# Designing a minibinder for peptide deformylase

The target is peptide deformylase from the Parcubacteria group.

Target sequence: MNNKKEERFLRRKTKEFDLKQYPKAELRELIKEMRQIMKNTNGVGLSANQVGIDRQFFIAQVPDEQGKQKFYTIFNPKIISLSKEKVDLEEGCLSVPGVWGIIPRSNKIIIEGVDMNEKKIKIKAWGFLAQVFQHEIGHLNGDLFIDRAKELKKIDVNSSFRK

Starting binder: NEELVEEVKRMVTIKGPITDDTDGTIPVLINGKEKEVSFKLASRLMYLAQNAIIEIRNGAVDSPDLQELLKALRELIAQ

The two are predicted to dock like this:
Amino acid sequence: MNNKKEERFLRRKTKEFDLKQYPKAELRELIKEMRQIMKNTNGVGLSANQVGIDRQFFIAQVPDEQGKQKFYTIFNPKIISLSKEKVDLEEGCLSVPGVWGIIPRSNKIIIEGVDMNEKKIKIKAWGFLAQVFQHEIGHLNGDLFIDRAKELKKIDVNSSFRK
Amino acid sequence: NEELVEEVKRMVTIKGPITDDTDGTIPVLINGKEKEVSFKLASRLMYLAQNAIIEIRNGAVDSPDLQELLKALRELIAQ
């Protein structure tokens, strides 16, 4: 079944992305395509393996406290700090359709990675942004949110915001 | 407190795709009543609602982002 084949692919750890050997024009078109997929599914994050690419990068779009939408493209991301404080968070995603769960996540994190311009980046994130980053980096490591969920439910047709 | 979380979800629902377009309006349900709001205001409501839910689940009695959300919604209703 496609679901079992897709699950095996998503359960694999993704490979490092070599930005130096990937043509920039093709990469920009790939990111544009991924943004459209994320938009069409009302998501706030999308990892490369969710679209069939076995490489370490993800995109996210999350508002800041002033209401400005911030777009992230992060290659070879690594969580370098996790707060001890965990919060229970509601999550769903494209790769587990019709299901949402309550998952404990660190409230604050620090991640490192590389941006589209091959510049090293370091981001301190908290709250919802930290949730989104942990979710997407989990995908790149072969994790699904259901692995840690305390509670799982089927999503109603009137479901609210999901990734 | 899951009852309060569900209350926040019912207070505000953004009805449409999240985009980086800054110039338009988007429908938002406020206590079940649809209202067109600027994209920037909708993004701020999303920020406040999502972080309020996190604060409530982390045991906050007086979530700061919930208080800001309630203030913003009252101002929208008064218009």
């Amino acid at each position: 079944m496609n679901n079992k084949k897709e699950e095996r692919f998503l359960r694999r750890k993704t490979k490092e992305f070599d930005l130096k050997q990937y043509p920039k024009a093709e990469l920009r078109e790939l990111i544009k395509e991924m943004r459209q997929i994320m938009k069409n599914t009302n998501g706030v994050g999308l990892s490369a393996n969710q679209v069939g690419i076995d490489r370490q990068f993800f995109i996210a779009q999350v508002p800041d406290e002033q209401g400005k939408q911030k777009f992230y493209t992060i290659f070879n991301p690594k969580i370098i700090s996790l707060s001890k404080e965990k919060v229970d968070l509601e999550e769903g995603c494209l790769s587990v359709p019709g299901v949402w769960g309550i998952i404990p996540r660190s409230n604050k994190i620090i991640i490192e990675g590389v941006d589209m311009n091959e510049k090293k980046i370091k981001i301190k994130a908290w709250g919802f942004l930290a949730q989104v980053f942990q979710h997407e980096i989990g995908h790149l490591n072969g994790d699904l949110f259901i692995d840690r969920a305390k509670e799982l439910k089927k999503i109603d047709v009137n479901s609210s915001f999901r990734k | 407190n899951e009852e309060l979380v569900e209350e926040v979800k019912r207070m505000v629902t953004i009805k449409g795709p999240i985009t980086d377009d800054t110039d338009g309006t988007i429908p938002v349900l406020i206590n079940g009543k649809e209202k067109e709001v600027s994209f920037k205001l909708a993004s701020r409501l999303m920020y406040l609602a999502q972080n309020a839910i996190i604060e409530i689940r982390n045991g906050a009695v007086d979530s700061p982002d919930l208080q800001e959300l309630l203030k913003a919604l009252r101002e929208l209703i008064a218009q």

All structures and binding effects described here are computed, not measured.

## Variant 1

What does Y47W, in the binder's second helix, do to binding?

Prediction: Binding is weaker than for the starting design, which remains the reference. Y47 rests against target P63, D64 and E65, whereas the tryptophan variant cannot be placed reliably on the target. The double ring may be too bulky for this site.

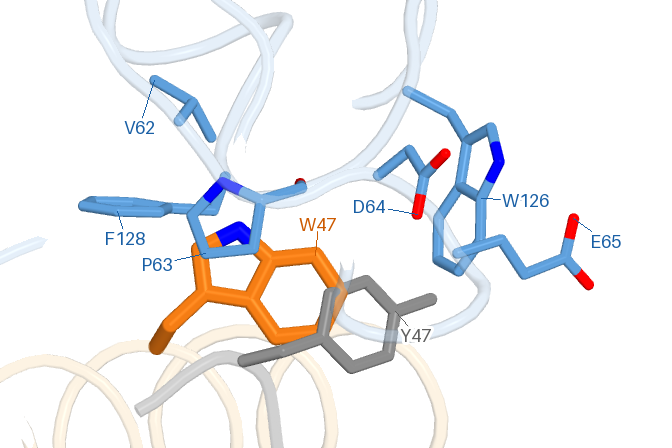
Y47W near target P63, D64 and E65, with the old side chain gray, the new one orange and target residues blue. Dashes in these pictures mark polar contacts in a single prediction; a bond that most other predictions lack is treated as absent in the text.

## Variant 2

How does the binder respond to the loop mutation D21E?

Prediction: It binds more strongly and becomes the reference. Neither acid holds a steady contact with the target. However, binder P17 now packs against target K39, and binder I18 forms a backbone hydrogen bond with target Q61, so the mutation may help indirectly by settling the loop.

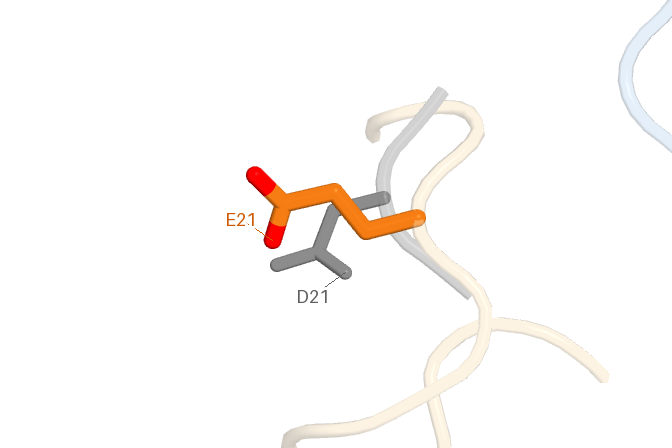
D21E, with no target residue near enough to draw.

## Variant 3

What follows from K9A in the binder's first helix?

Prediction: Binding is much weaker, and the mutation is dropped. K9 forms a salt bridge with target E90, which a small, uncharged alanine cannot replace. The variant has no dependable bound arrangement, suggesting that this charge pair helps anchor the binder.

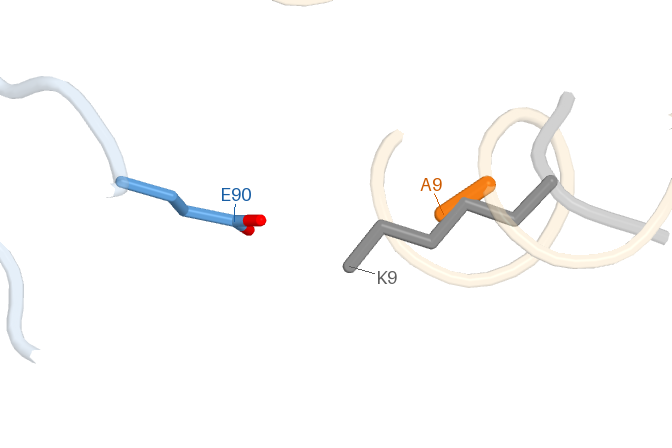
K9A beside target E90.

## Variant 4

What is the effect of K15L in the binder's loop?

Prediction: The variant binds more weakly, so the reference stands. K15 has no lasting target contact, yet replacing its charge with a hydrophobic group leaves the binder's position uncertain. The contacts do not explain why.

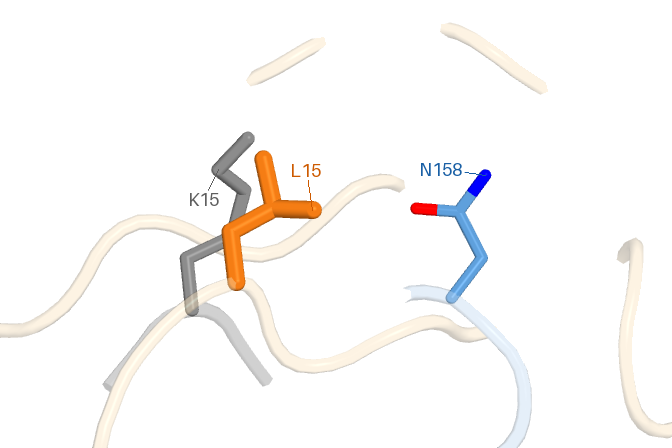
K15L near target N158.

## Variant 5

How does M46Q/Q50K, in the binder's second helix, compare with the reference?

Prediction: Binding is stronger, and both mutations carry forward. M46 packs against target P63, F128 and F161; Q46 keeps P63 and uses its amide to hydrogen-bond with target Q69. K50, like the glutamine before it, lies against F128 and F161, which its long hydrocarbon stem can cover. Binder N58 also gains packing and a hydrogen bond with target E85. The added polar bonds may help, but neither mutation is tested alone.

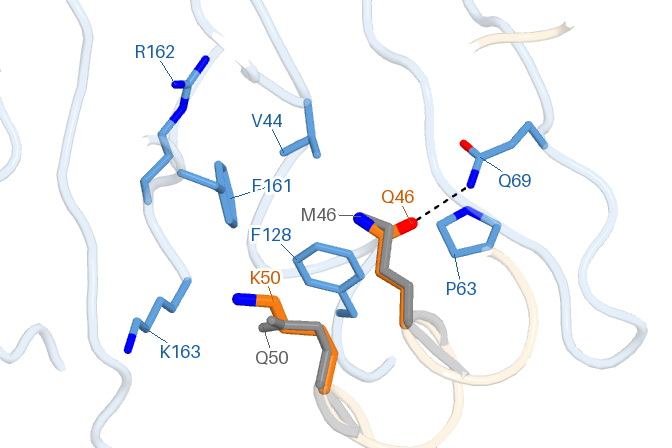
M46Q/Q50K among target residues including P63, Q69, F128 and F161.

## Variant 6

What happens with E6H in the binder's first helix and F39V/K50M/N51D in its second?

Prediction: Much weaker binding rules this set out, and no reliable complex emerges. In the reference, binder E6 sits near the like charge of target E90, and binder F39 has no steady contact. K50 packs on target F128 and F161, while N51 hydrogen-bonds to the F128 backbone. Aspartate lacks asparagine's donor group and might break that bond, though any of the four mutations could contribute.

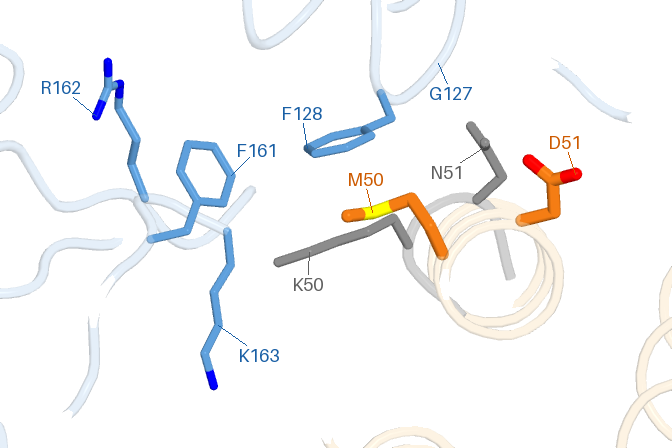
K50M/N51D near target G127, F128 and F161, with the variant overlaid on the earlier design's pose.

## Variant 7

Does T19S, in the binder's loop, change binding?

Prediction: Binding strengthens, making this the reference. T19 packs against target K39, whereas serine, a methyl group smaller, only grazes target Q69. Binder I54 also loses its contact with target V87. These losses offer no clear explanation for the gain.

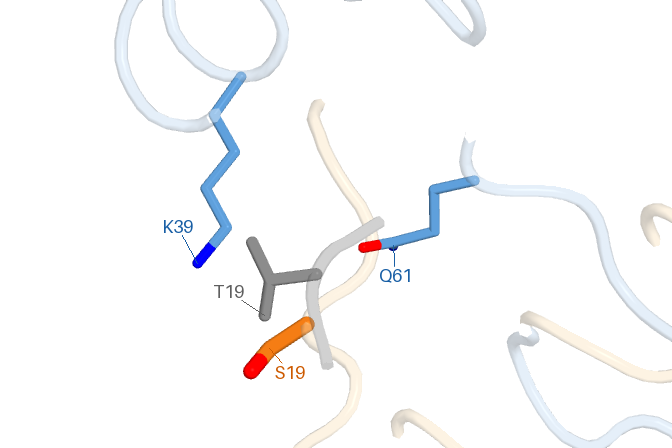
T19S near target K39 and Q61.

## Variant 8

What comes of Y47F, which removes a hydroxyl from the binder's second helix?

Prediction: Binding weakens, and tyrosine stays. Phenylalanine keeps the packing on target P63, D64 and E65 and also reaches W126, while binder I54 regains target V87. The ring evidently fits, and the contacts do not account for the decline.

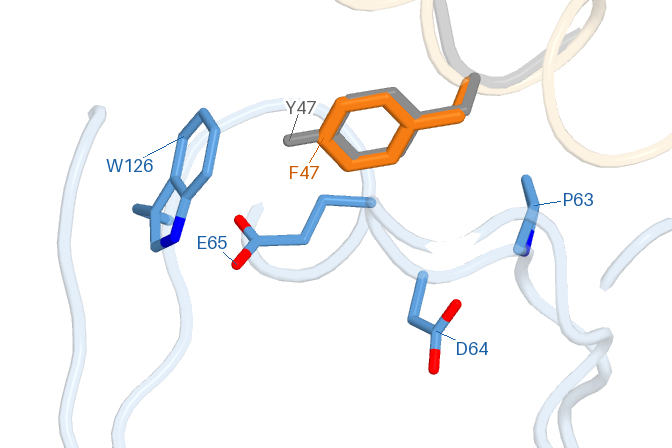
Y47F beside target P63, D64, E65 and W126.

## Variant 9

How does Y47I fare at the same position?

Prediction: This variant binds much more weakly and is discarded. The tyrosine's packing on target P63, D64 and E65 gives way to an unresolved binding position. A short, branched side chain probably cannot cover this stretch as a flat ring does.

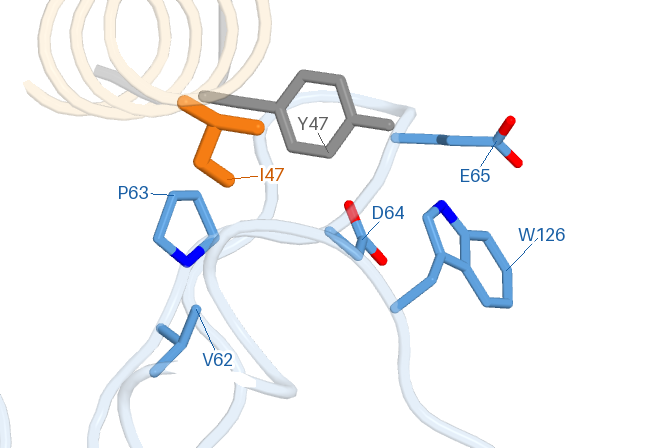
Y47I near target P63, D64, E65 and W126, with the variant overlaid on the earlier design's pose.

## Variant 10

What does the loop mutation K15L do in the current reference?

Prediction: Binding is again weaker, so lysine is retained. K15 brushes target R162, while L15 finds no steady partner, although binder I54 recovers its contact with target V87. Leaving a hydrophobic group without a partner may be unfavorable, but the contacts say little.

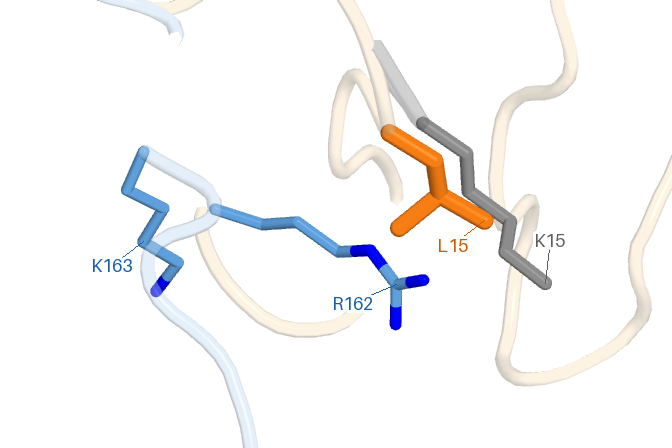
K15L near target R162 and K163.

## Variant 11

What results from Y47F/A72G, in the binder's second and third helices?

Prediction: The pair gives stronger binding and becomes the reference. F47 again adds target W126 to the packing on P63, D64 and E65. Binder N51 also packs on W126, while binder S43 loses its hydrogen bond to the backbone of target G67. Position 72 has no steady target contact before or after. Since Y47F alone is unfavorable in the same background, A72G makes the difference here, perhaps by subtly changing how the helices sit.

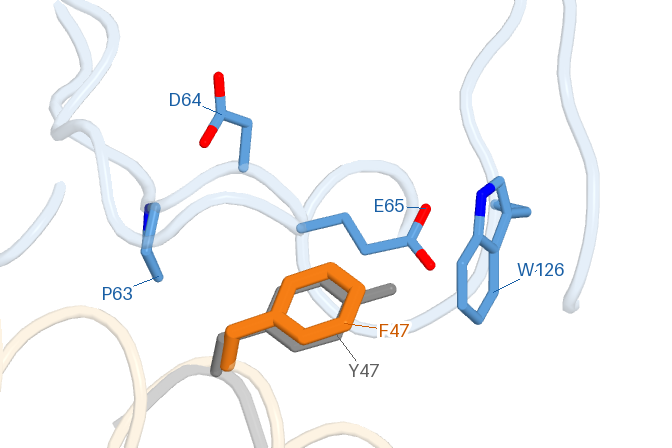
Y47F beside target P63, D64, E65 and W126.

## Variant 12

How does R44Q/I54L, in the binder's second helix, affect binding?

Prediction: Binding is much weaker, and neither mutation is kept. R44 packs against target G67, whereas Q44 only skims Q66 and G67. L54 retains the isoleucine's contacts with target L89, G127 and F128 and adds V87. Losing arginine's reach and charge near acidic target D64 and E65 may be costly, as may the altered branching at 54; the two effects cannot be separated.

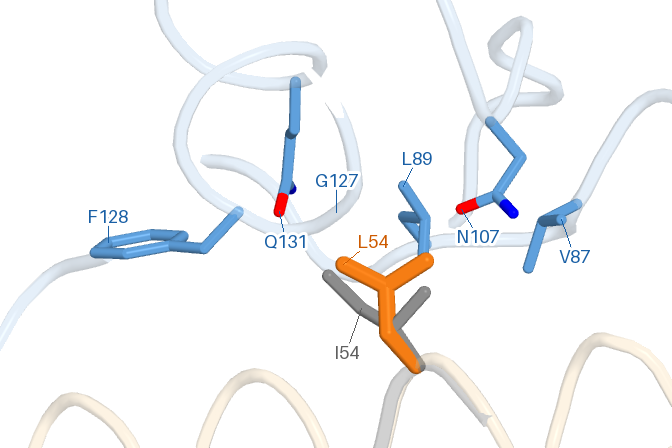
I54L among target residues including V87, L89, G127 and F128.

## Variant 13

What does S43T/R44L/E55Q/R57I do along the binder's second helix?

Prediction: The result is much weaker binding, with no credible docked arrangement, so the reference is unchanged. There, S43 packs on target G67 and Q69 and hydrogen-bonds to Q69, R44 packs on G67, and E55 lightly touches target N107. R57 lies against target E90 and forms a salt bridge with it. Isoleucine cannot supply that charge, a plausible but unisolated cause.

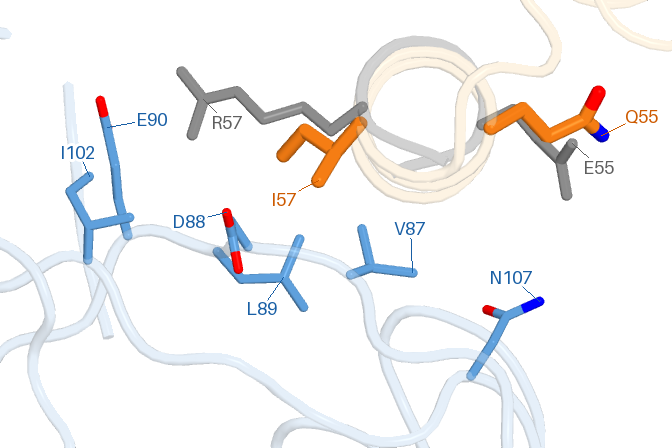
R57I/E55Q near target L89, E90 and N107, with the variant overlaid on the earlier design's pose.

## Variant 14

What happens when the binder's loop mutations K15L/D20P join I26A in its second strand and F39Q in its second helix?

Prediction: Binding is stronger, and all four enter the reference. K15 only grazes target N42, but L15 now packs against target R162. Position 20 trades a salt bridge with target R35 for proline packing on Q61 and Q69. Binder positions 26 and 39 have no steady target contact before or after.

Binder E21 also gains a salt bridge with target K39, and binder S43 recovers its bond to the target's G67 backbone. Proline may stiffen the loop in a shape that gives leucine the partner it lacks in Variant 10, though no single mutation can be credited.

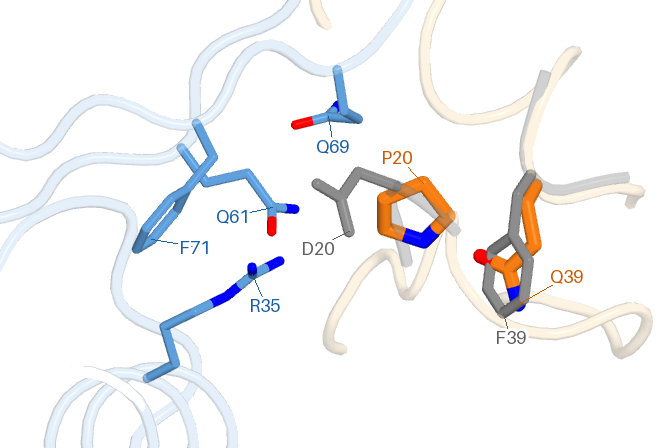
D20P/F39Q near target R35, Q61, Q69 and F71.

## Variant 15

How does the binder fare with G16N/P17L/S19D in its loop and I54V in its second helix?

Prediction: It binds much more weakly and cannot be positioned with confidence, so the set is dropped. In the reference, G16 brushes target N42, P17 packs on target K39, S19 hydrogen-bonds to K39, and I54 packs on target L89, G127 and F128. Replacing glycine and proline could reshape the loop, and valine may underfill the hydrophobic patch, but their separate effects are unknown.

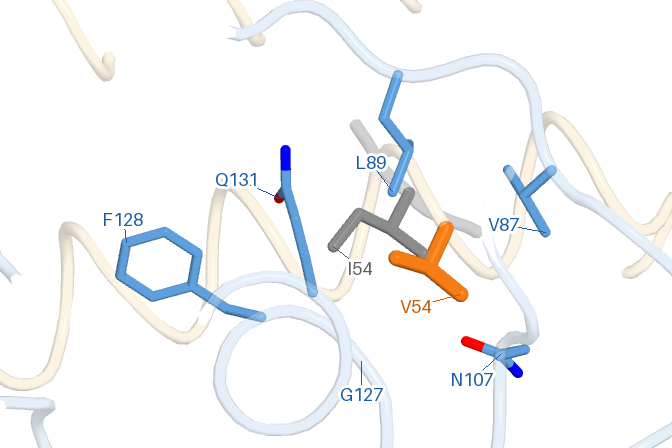
I54V near target V87, L89, G127 and F128, with the variant overlaid on the earlier design's pose.

## Variant 16

What is the effect of P20D/F47N, in the binder's loop and second helix?

Prediction: Binding is much weaker, and the reference is retained. P20 packs on target Q61 and Q69, and F47 on P63, D64, E65 and W126; with both replaced, no trustworthy complex forms. Earlier references tolerate D20, which casts suspicion on the loss of the ring at 47, although the loop has changed since then.

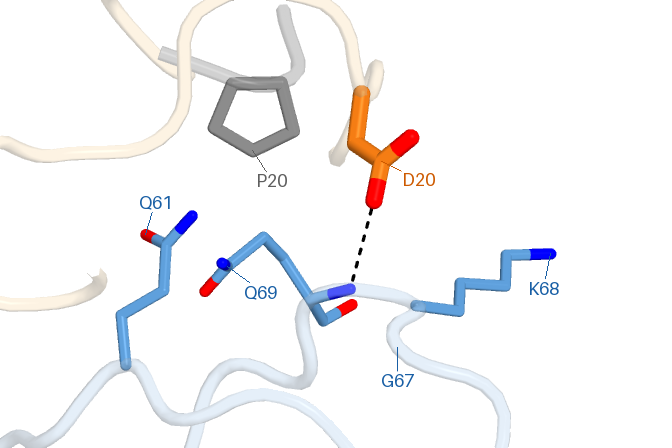
P20D near target Q61, G67, K68 and Q69.

## The final design

Variant 14 is the best overall, with a confidently modelled interface and much stronger predicted binding than the start. It carries K15L/T19S/D20P/D21E/I26A/F39Q/M46Q/Y47F/Q50K/A72G.

Final binder: NEELVEEVKRMVTILGPISPETDGTAPVLINGKEKEVSQKLASRLQFLAKNAIIEIRNGAVDSPDLQELLKGLRELIAQ

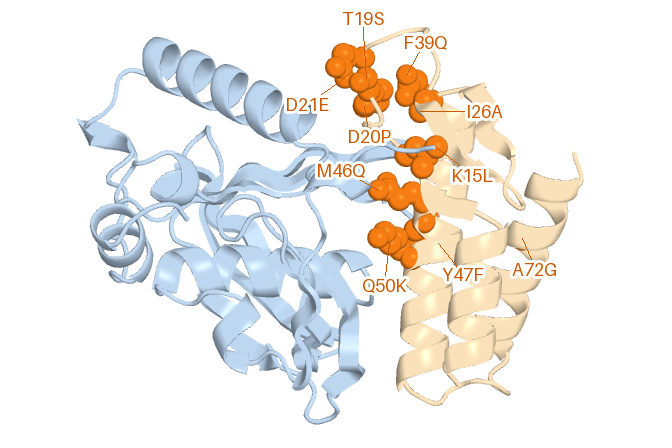
The final complex, with the target pale blue, the binder pale orange and side chains that differ from the start as orange spheres.

## What this target wants

The predictions favor positive charge facing target E90, supplied by binder K9 and R57. The evidence is clearest for K9, whose replacement is tested alone.

Along the binder's second helix, they favor a single aromatic ring at 47 against target P63 through E65. Phenylalanine also reaches W126, but outperforms tyrosine only alongside A72G. The preferred design has hydrophobic I54 against target L89, G127 and F128, and long side chains at 44 and 50 against G67 and F128, respectively. Polar S43 and Q46 hydrogen-bond to target Q69, and N51 to the F128 backbone.

In the binder's loop, the predictions favor P17, a small hydroxyl at 19 and glutamate at 21 around target K39, with I18 and P20 against Q61 and Q69. Leucine at 15 appears useful only in a setting where it meets target R162.

They argue against removing the charge at 9 or placing tryptophan or isoleucine at 47. Changes at 44, 51, 54 and 57 also call for caution, though these are tested only in combinations. Extra contacts alone do not ensure stronger predicted binding.